# Side-chain changes in a minibinder against peptide deformylase

The starting design was a helical minibinder of 90 residues, modelled against peptide deformylase from the Parcubacteria group. All structures and binding outcomes described here were computed, not measured.

Target: MLYKILTHPNKELRKKSQRILVAEICTDEMQKFLIDMSKTMITKDGVGLAAPQIGVLNRIIVVAYRDKVLALINPVLSKKSWLTEVEEEGCLSVPGVYGLVKRHRKITVSAYNEKAEKINFDARGLLARIIQHEVDHLDGVLFIDKVKKITQGIMPKLDE

Starting design: MSEEEEKDEIEKKEVEKELEKEKSISFLSMLVAILFMYMGYSEEEKKEIAERADKDFDEEQKKIIKKYARRMERKYKRAKRKGEKLRLPF

Folding the sequences together gives this model.
Amino acid sequence: MLYKILTHPNKELRKKSQRILVAEICTDEMQKFLIDMSKTMITKDGVGLAAPQIGVLNRIIVVAYRDKVLALINPVLSKKSWLTEVEEEGCLSVPGVYGLVKRHRKITVSAYNEKAEKINFDARGLLARIIQHEVDHLDGVLFIDKVKKITQGIMPKLDE
Amino acid sequence: MSEEEEKDEIEKKEVEKELEKEKSISFLSMLVAILFMYMGYSEEEKKEIAERADKDFDEEQKKIIKKYARRMERKYKRAKRKGEKLRLPF
């Protein structure tokens, strides 16, 4: 099943997502959801997707990396580097708009994977940027809230 | 909508149809590999991906994979001509 991407100014994008129970991860329903979410991301030509973007207010993100999709459940970011980078971002939920956003160059990610295993790893560069972007969605934050300069498209109204 | 945009939408529908099949995880993995390669571009990885596609997929799937790869390459080349990195949404 492929999900519809919710677009700004849909108010669901502004809601805070809730943690899920680790016991739910290996259920048939969650396994199918993670697969369908990953397929949705790829069919939309995205490199990341957060569950609230498809109307599911749970703390689940997926990220395209190398030859697989990383599923990160209940992700927590820590050890955010002092050094930052300003690079261009776009979002499936804000179509046609790209802009420069400041992100930490390195972060530590703690999460559960699709096998309900607790994982902890360091991310840097593009991977770190994508993960920070997706985790913001879980808190109702869109990249346009943080954009320094629009590089393509027109800045949408934030207060809708 | 331009002819190129209509072609892109048709090719996206082909990918969607293949991804709806029950045995689509390896196909998804192949598409992710292509996507990541153009985000980080490497000629060695292109050769490896082509070999996997030839080995692991039937002729209809290979046609779809090839079209997908060409679409990503077109996006990459357009960005490169502007002195930019490939734009894919997060």
């Amino acid at each position: 099943m492929l999900y519809k991407i919710l677009t700004h100014p849909n108010k669901e994008l502004r809601k805070k997502s809730q943690r899920i129970l680790v016991a739910e991860i290996c259920t048939d329903e969650m396994q199918k959801f993670l697969i369908d979410m990953s397929k949705t991301m790829i069919t939309k030509d995205g490199v990341g997707l957060a569950a609230p973007q498809i109307g599911v207010l749970n703390r689940i993100i997926v990220v395209a990396y190398r030859d697989k999709v990383l599923a990160l459940i209940n992700p927590v970011l820590s050890k955010k580097s002092w050094l930052t980078e300003v690079e261009e971002e776009g979002c499936l939920s804000v179509p046609g708009v790209y802009g420069l956003v400041k992100r930490h160059r390195k972060i530590t990610v703690s999460a559960y994977n699709e096998k309900a295993e607790k994982i902890n790893f360091d991310a840097r560069g593009l991977l770190a940027r994508i993960i920070q972007h997706e985790v913001d969605h879980l808190d109702g934050v869109l990249f346009i809230d943080k954009v320094k300069k629009i590089t393509q498209g027109i800045m949408p109204k934030l207060d809708e | 909508m331009s002819e190129e945009e209509e072609k892109d939408e048709i090719e996206k529908k082909e990918v969607e149809k293949e991804l709806e099949k029950e045995k689509s995880i390896s196909f998804l993995s192949m598409l992710v590999a292509i996507l990541f390669m153009y985000m980080g571009y490497s000629e060695e990885e292109k050769k490896e991906i082509a070999e996997r596609a030839d080995k692991d997929f039937d002729e209809e799937q290979k046609k779809i994979i090839k079209k997908y790869a060409r679409r990503m390459e077109r996006k990459y080349k357009r960005a490169k001509r502007k002195g930019e990195k490939l734009r894919l949404p997060f």

The binder's first helix lay against target L2, K39 and T43, and its second ran from target I35 past I42 to the A64–K68 segment. Its fourth helix formed salt bridges with target D45. The C-terminal tail paired backbones with target V47 and G90, setting binder F90 among target L126, R129, I130 and H133.

Each round mutated the template, meaning the best binder so far, and was judged against it.

## 1. K21R

Binder K21, in the first helix, only grazed target K39. With K21R swapped in, the binder was predicted to bind much like the template. Arginine kept the charge and the marginal contact, and was not retained.

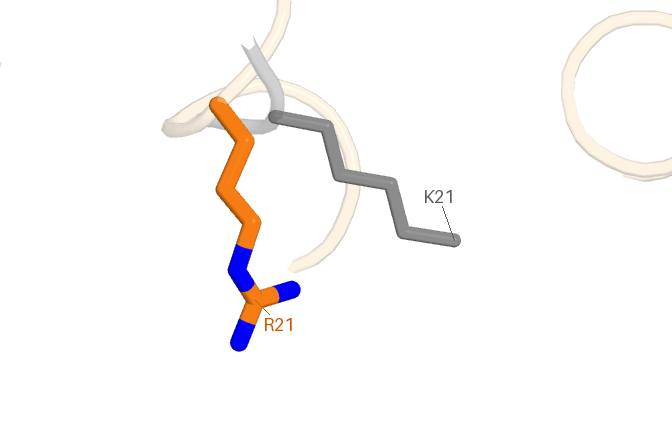
K21R, with no target residue near enough to draw; close-ups show old side chains in gray, new ones in orange and target residues in blue. These views use one predicted model apiece and draw its polar contacts as dashes; the discussion ignores those that don't recur across predictions.

## 2. Y41F

Binder Y41, in the loop after the second helix, had no persistent target contact. The predicted effect of Y41F was to strengthen binding, and it entered the template. Phenylalanine packed against target R66, while binder S29 gained contacts with target K68 and V69. Losing the hydroxyl may have let the ring settle against the arginine.

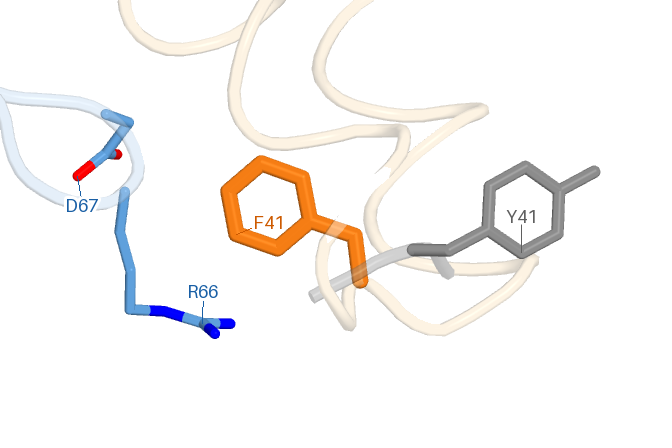
Y41F with target R66 and D67, the old binder superimposed on the new pose.

## 3. S29N

Binder S29, in the second helix, touched target K68 and hydrogen-bonded to the backbone of V69. S29N left the modelled interaction about as strong as before. Asparagine, also small and polar, reproduced both contacts. The template stood.

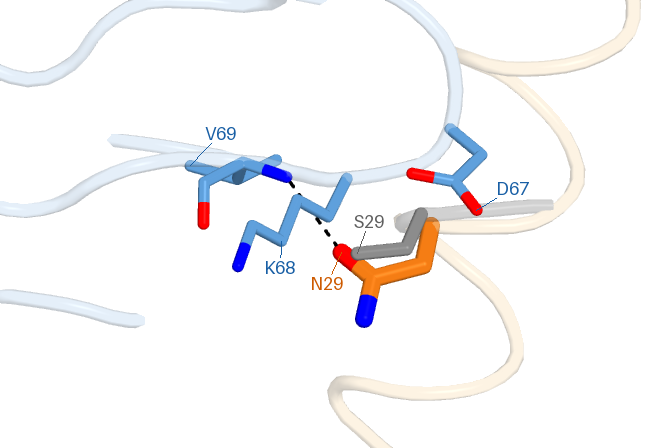
S29N with target D67, K68 and V69.

## 4. K23R

Binder K23, in the loop before the second helix, brushed target I35. Placed in the template, K23R did not appreciably alter predicted binding. Arginine added only a glancing contact with target K39 and was set aside.

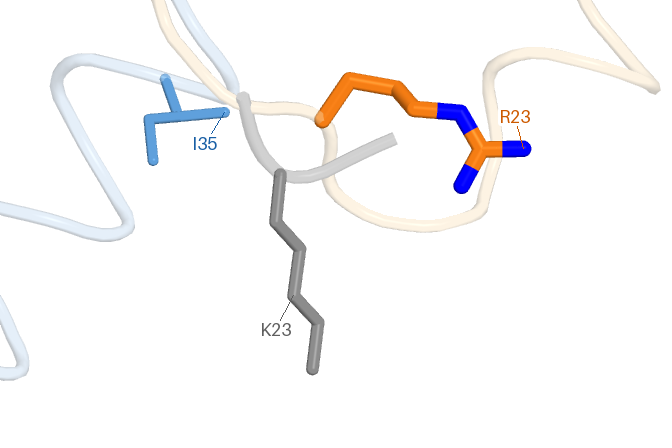
K23R with target I35.

## 5. L19E/Y68F/L88A/P89A

Binder L19 engaged target K39 and T43, and Y68 skirted target I42 and D45. In the tail, L88 and P89 held target V47, with P89 also touching D45, G46, C91 and L92. The predicted outcome was a large loss against the template.

The pose shifted. E19 had no lasting contact, binder E16 left target L2 and T43, and A89 lost target D45 and G46, although F68 packed against I42. Detachment of the first helix may have mattered, but no mutation was isolated.

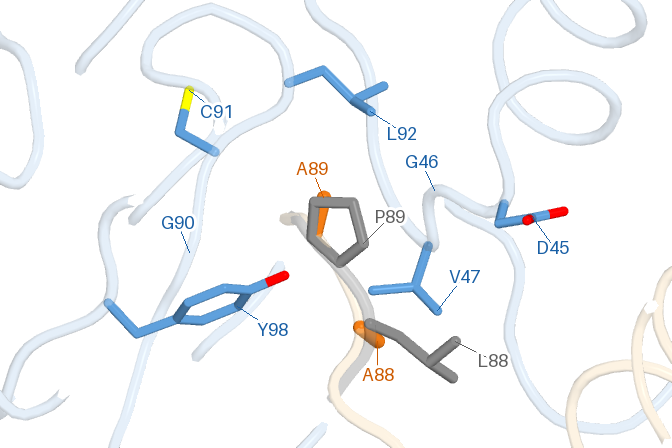
P89A and L88A with target D45, G46, V47, G90, C91, L92 and Y98.

## 6. E16F/K23E/A33R/F90Y

Binder E16 rested on target L2 and T43, K23 brushed I35, A33 paired backbones with R66, and F90 occupied the terminal pocket. This variant was expected to bind more weakly than the template.

F16 and Y90 preserved their predecessors' contacts, and E23 formed salt bridges with target K32 and K39, albeit near the like-charged D36. However, R33 lost the backbone bond, and binder L19 and S29 also lost hydrogen bonds, possibly outweighing the new ion pairs.

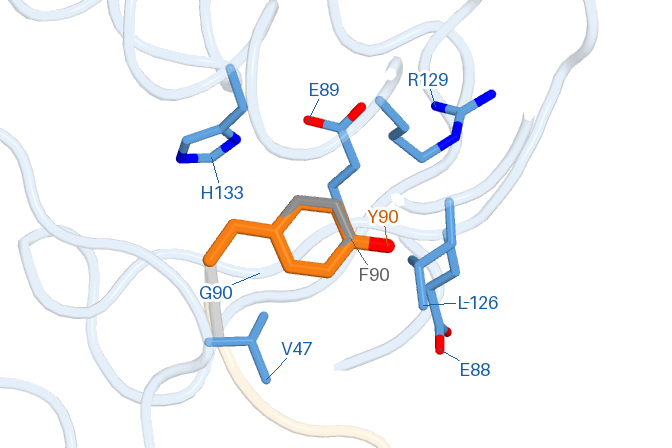
F90Y with target V47, E88, E89, G90, L126, R129 and H133.

## 7. K12R/E20M/S29R/P89V

Binder K12 touched target K44, E20 met L2 and K39, S29 bonded to V69, and P89 lay against the loops carrying G46 and C91. With all four replaced, predicted binding ended up level with the template, which was kept.

R12 hydrogen-bonded to the backbone of target T43, while M20 and R29 gave up hydrogen bonds. V89 kept the backbone pairing with target V47 and reached Y98. Gains and losses perhaps cancelled.

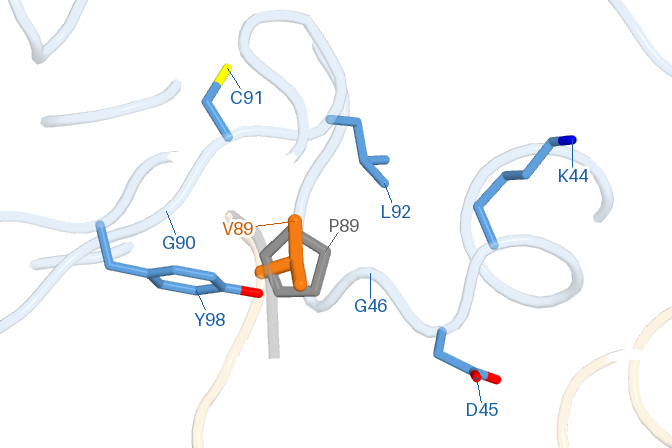
P89V with target K44, D45, G46, G90, C91, L92 and Y98.

## 8. V32E

Binder V32, in the second helix, packed against target I42, A64 and Y65. What V32E did to predicted binding was weaken it severely. Glutamate still touched target I42 and A64 but lost Y65. Burying a carboxylate in this nonpolar patch, without a compensating charge, was the likely cost.

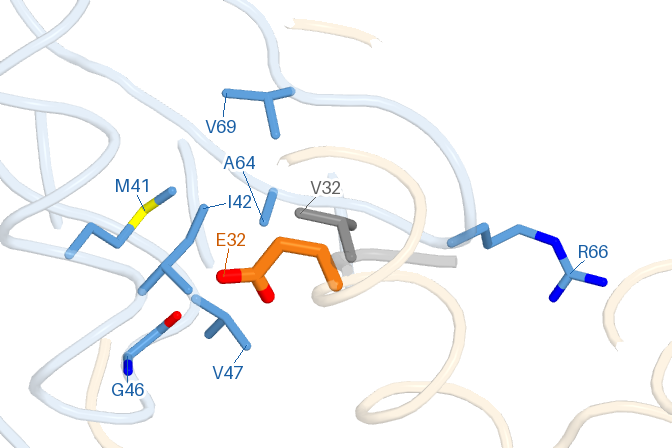
V32E with target M41, I42, G46, V47, A64, R66 and V69.

## 9. L19Q/F41W/L88I/F90Y

Binder L19 contacted target K39 and T43, F41 lay on R66, L88 touched V47, and F90 sat in its pocket. Together these mutations weakened the modelled interaction.

W41, I88 and Y90 kept the earlier contacts, but Q19 made no stable one. Binder E16 and E20 lost contacts as K17 and K21 found new partners. As in round 5, a polar residue at 19 accompanied a displaced first helix, which suggests a cause without proving it.

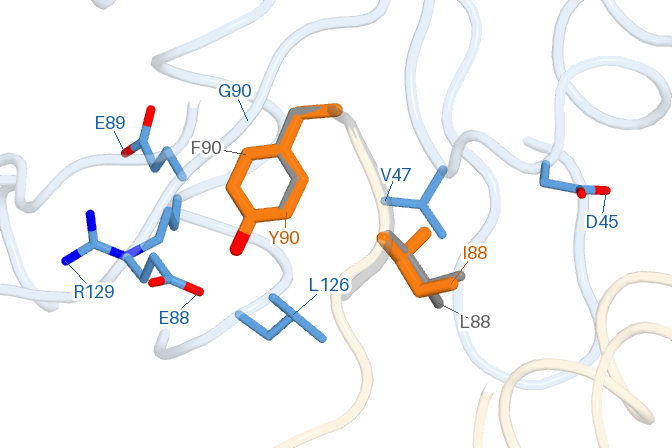
F90Y and L88I with target D45, V47, E88, E89, G90, L126 and R129.

## 10. E22W/L35R/R87E/F90L

Binder E22 made a backbone hydrogen bond with target K39, L35 grazed V47, R87 formed a salt bridge with E88, and F90 filled the terminal site. Introduced into the template, these mutations greatly impaired predicted binding.

R35 bonded to the backbone of target D45 and G46, but W22 lost its hydrogen bond, E87 its salt bridge, and L90 its contacts with target V47 and L126. Charge reversal beside target E88 was a plausible, though unisolated, contributor.

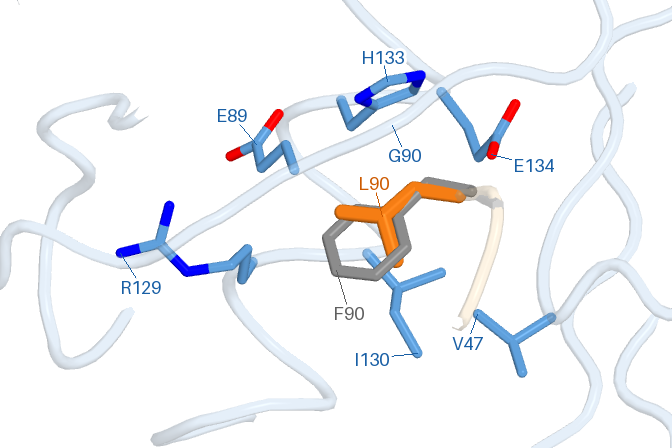
F90L with target V47, E89, G90, R129, I130, H133 and E134.

## 11. K12F

Binder K12, in the first helix, lay against target K44. The computed result of K12F, relative to the template, was a loss. The ring moved onto target T43, and binder E16 lost target L2. With target D45 nearby, a flexible, positive side chain probably suited this position better.

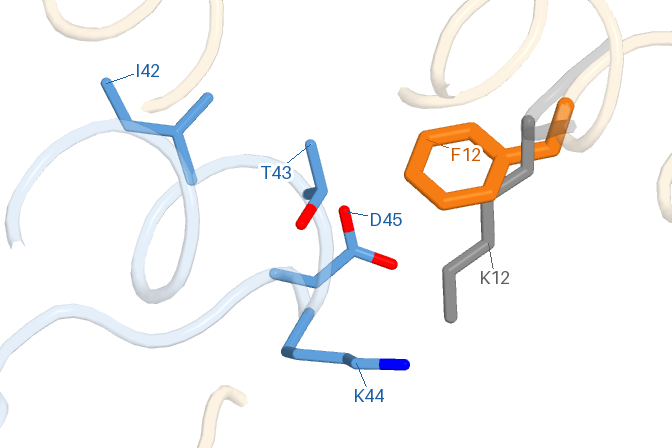
K12F with target I42, T43, K44 and D45.

## 12. R52K

Binder R52, in the third helix, formed a salt bridge with target D67. The R52K variant was expected to bind on par with the template and was not adopted. Lysine made no sustained contact, so the bridge apparently contributed little.

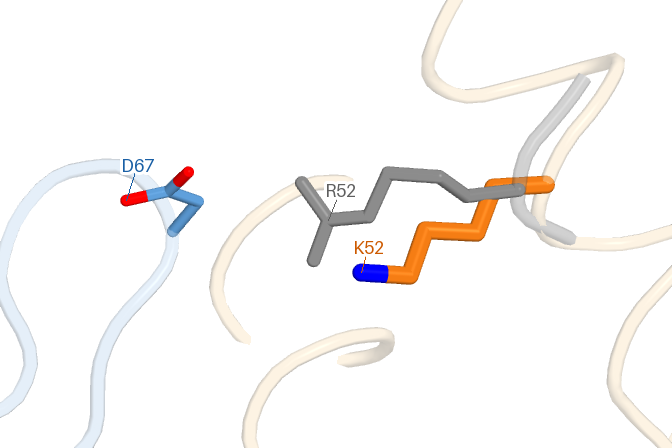
R52K with target D67.

## 13. P89S

Binder P89 touched target D45, G46, C91 and L92 and paired backbones with V47. With serine substituted, the binder was predicted to perform like the template, which remained in place. S89 kept only target L92 and the backbone bond, while binder F36 and L88 gained target L126. Alanine and valine had also kept that bond, suggesting that the main chain mattered more than the proline ring.

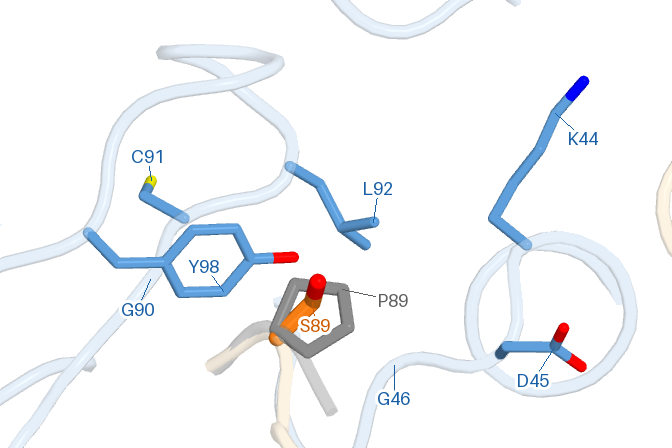
P89S with target K44, D45, G46, G90, C91, L92 and Y98.

## 14. V32I

Binder V32 sat against target I42, A64 and Y65. The effect of V32I was to weaken predicted binding. Isoleucine reached target D67, K68 and V69 but lost Y65, while binder L28 lost target S38, and S29 lost K68 and V69. The extra carbon may have pushed the helix outward. Taken with V32E, this implied limits on size as well as polarity.

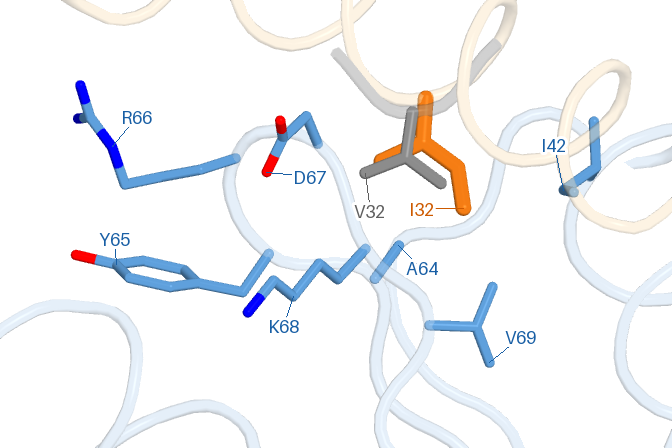
V32I with target I42, A64, Y65, R66, D67, K68 and V69.

## 15. K23D/I25W/S29N/F90M

Binder K23 brushed target I35, I25 packed against it, S29 engaged K68 and V69, and F90 held the terminal pocket. The combination strengthened the predicted interaction and became the template.

W25 spread across target L34, I35, S38, V69 and E114, and D23 formed a salt bridge with K39 despite the nearby D36. N29 kept serine's contacts, whereas M90 gave up target V47 and L126. Tryptophan's broad packing was an attractive explanation, but only S29N had been tried alone, with no evident effect.

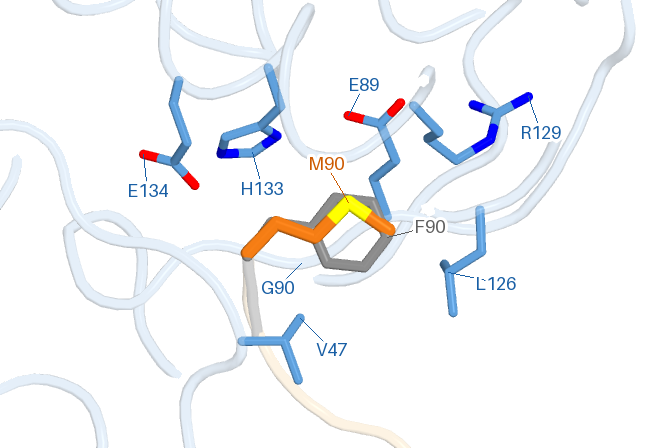
F90M with target V47, E89, G90, L126, R129, H133 and E134.

## 16. E20D/S24G/L35N/F41I

Binder E20 met target M1 and K39, S24 and L35 lightly touched I35 and V47 respectively, and F41 lay on R66. Made together in the new template, these mutations impaired predicted binding.

D20 remained engaged, and G24 and N35 stayed marginal. I41 scarcely reached target R66, and binder Y68 lost target I42. Removing the ring at 41 may have undone the gain of round 2, although the other mutations could have contributed.

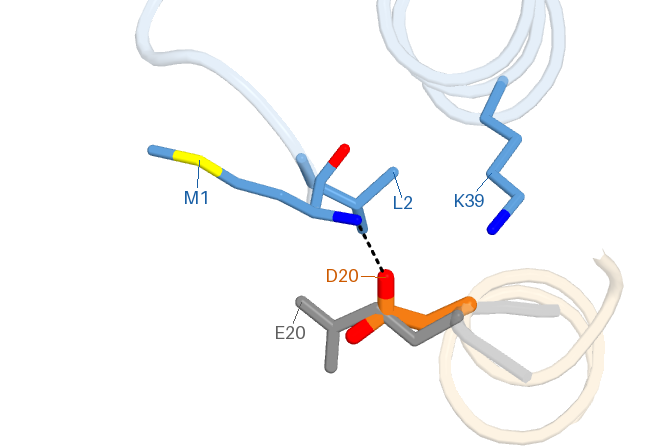
E20D with target M1, L2 and K39.

## What the predictions favor

The best design came from round 15 and carried K23D/I25W/S29N/Y41F/F90M. Its interface was modelled confidently, and it was predicted to bind far better than the start.

Final design: MSEEEEKDEIEKKEVEKELEKEDSWSFLNMLVAILFMYMGFSEEEKKEIAERADKDFDEEQKKIIKKYARRMERKYKRAKRKGEKLRLPM

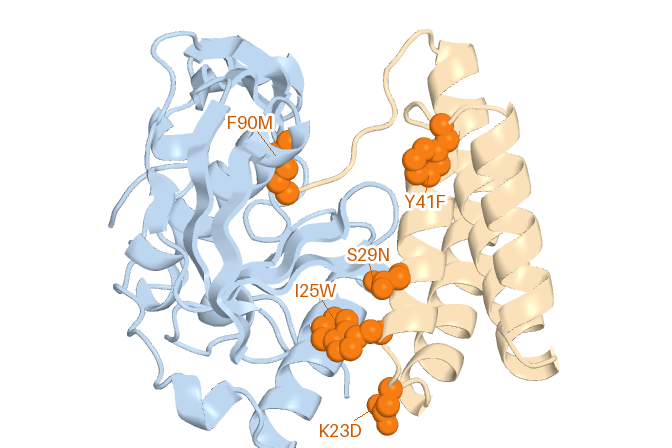
The final complex, with the target in pale blue, the binder in pale orange and side chains differing from the start as orange spheres.

The clearest preferences, from single mutations, were valine at binder position 32 against target I42 and A64, phenylalanine at 41 against target R66, and lysine over phenylalanine at 12. Combined mutations more tentatively favored tryptophan at 25 over target I35, aspartate at 23 beside target K39, leucine at 19 against target T43, and arginine at 87 beside target E88.

The tail consistently paired backbones with target V47 and G90. Position 89 tolerated serine, and the best designs placed phenylalanine or methionine at 90, against target I130 and H133. Conservative changes at binder positions 21, 29 and 52 mattered little.

Above all, the predictions argued against negative charge or added bulk at position 32. Less firmly, they disfavored polar residues at 19, an acid at 87, and new contacts gained by unseating either of the first two helices.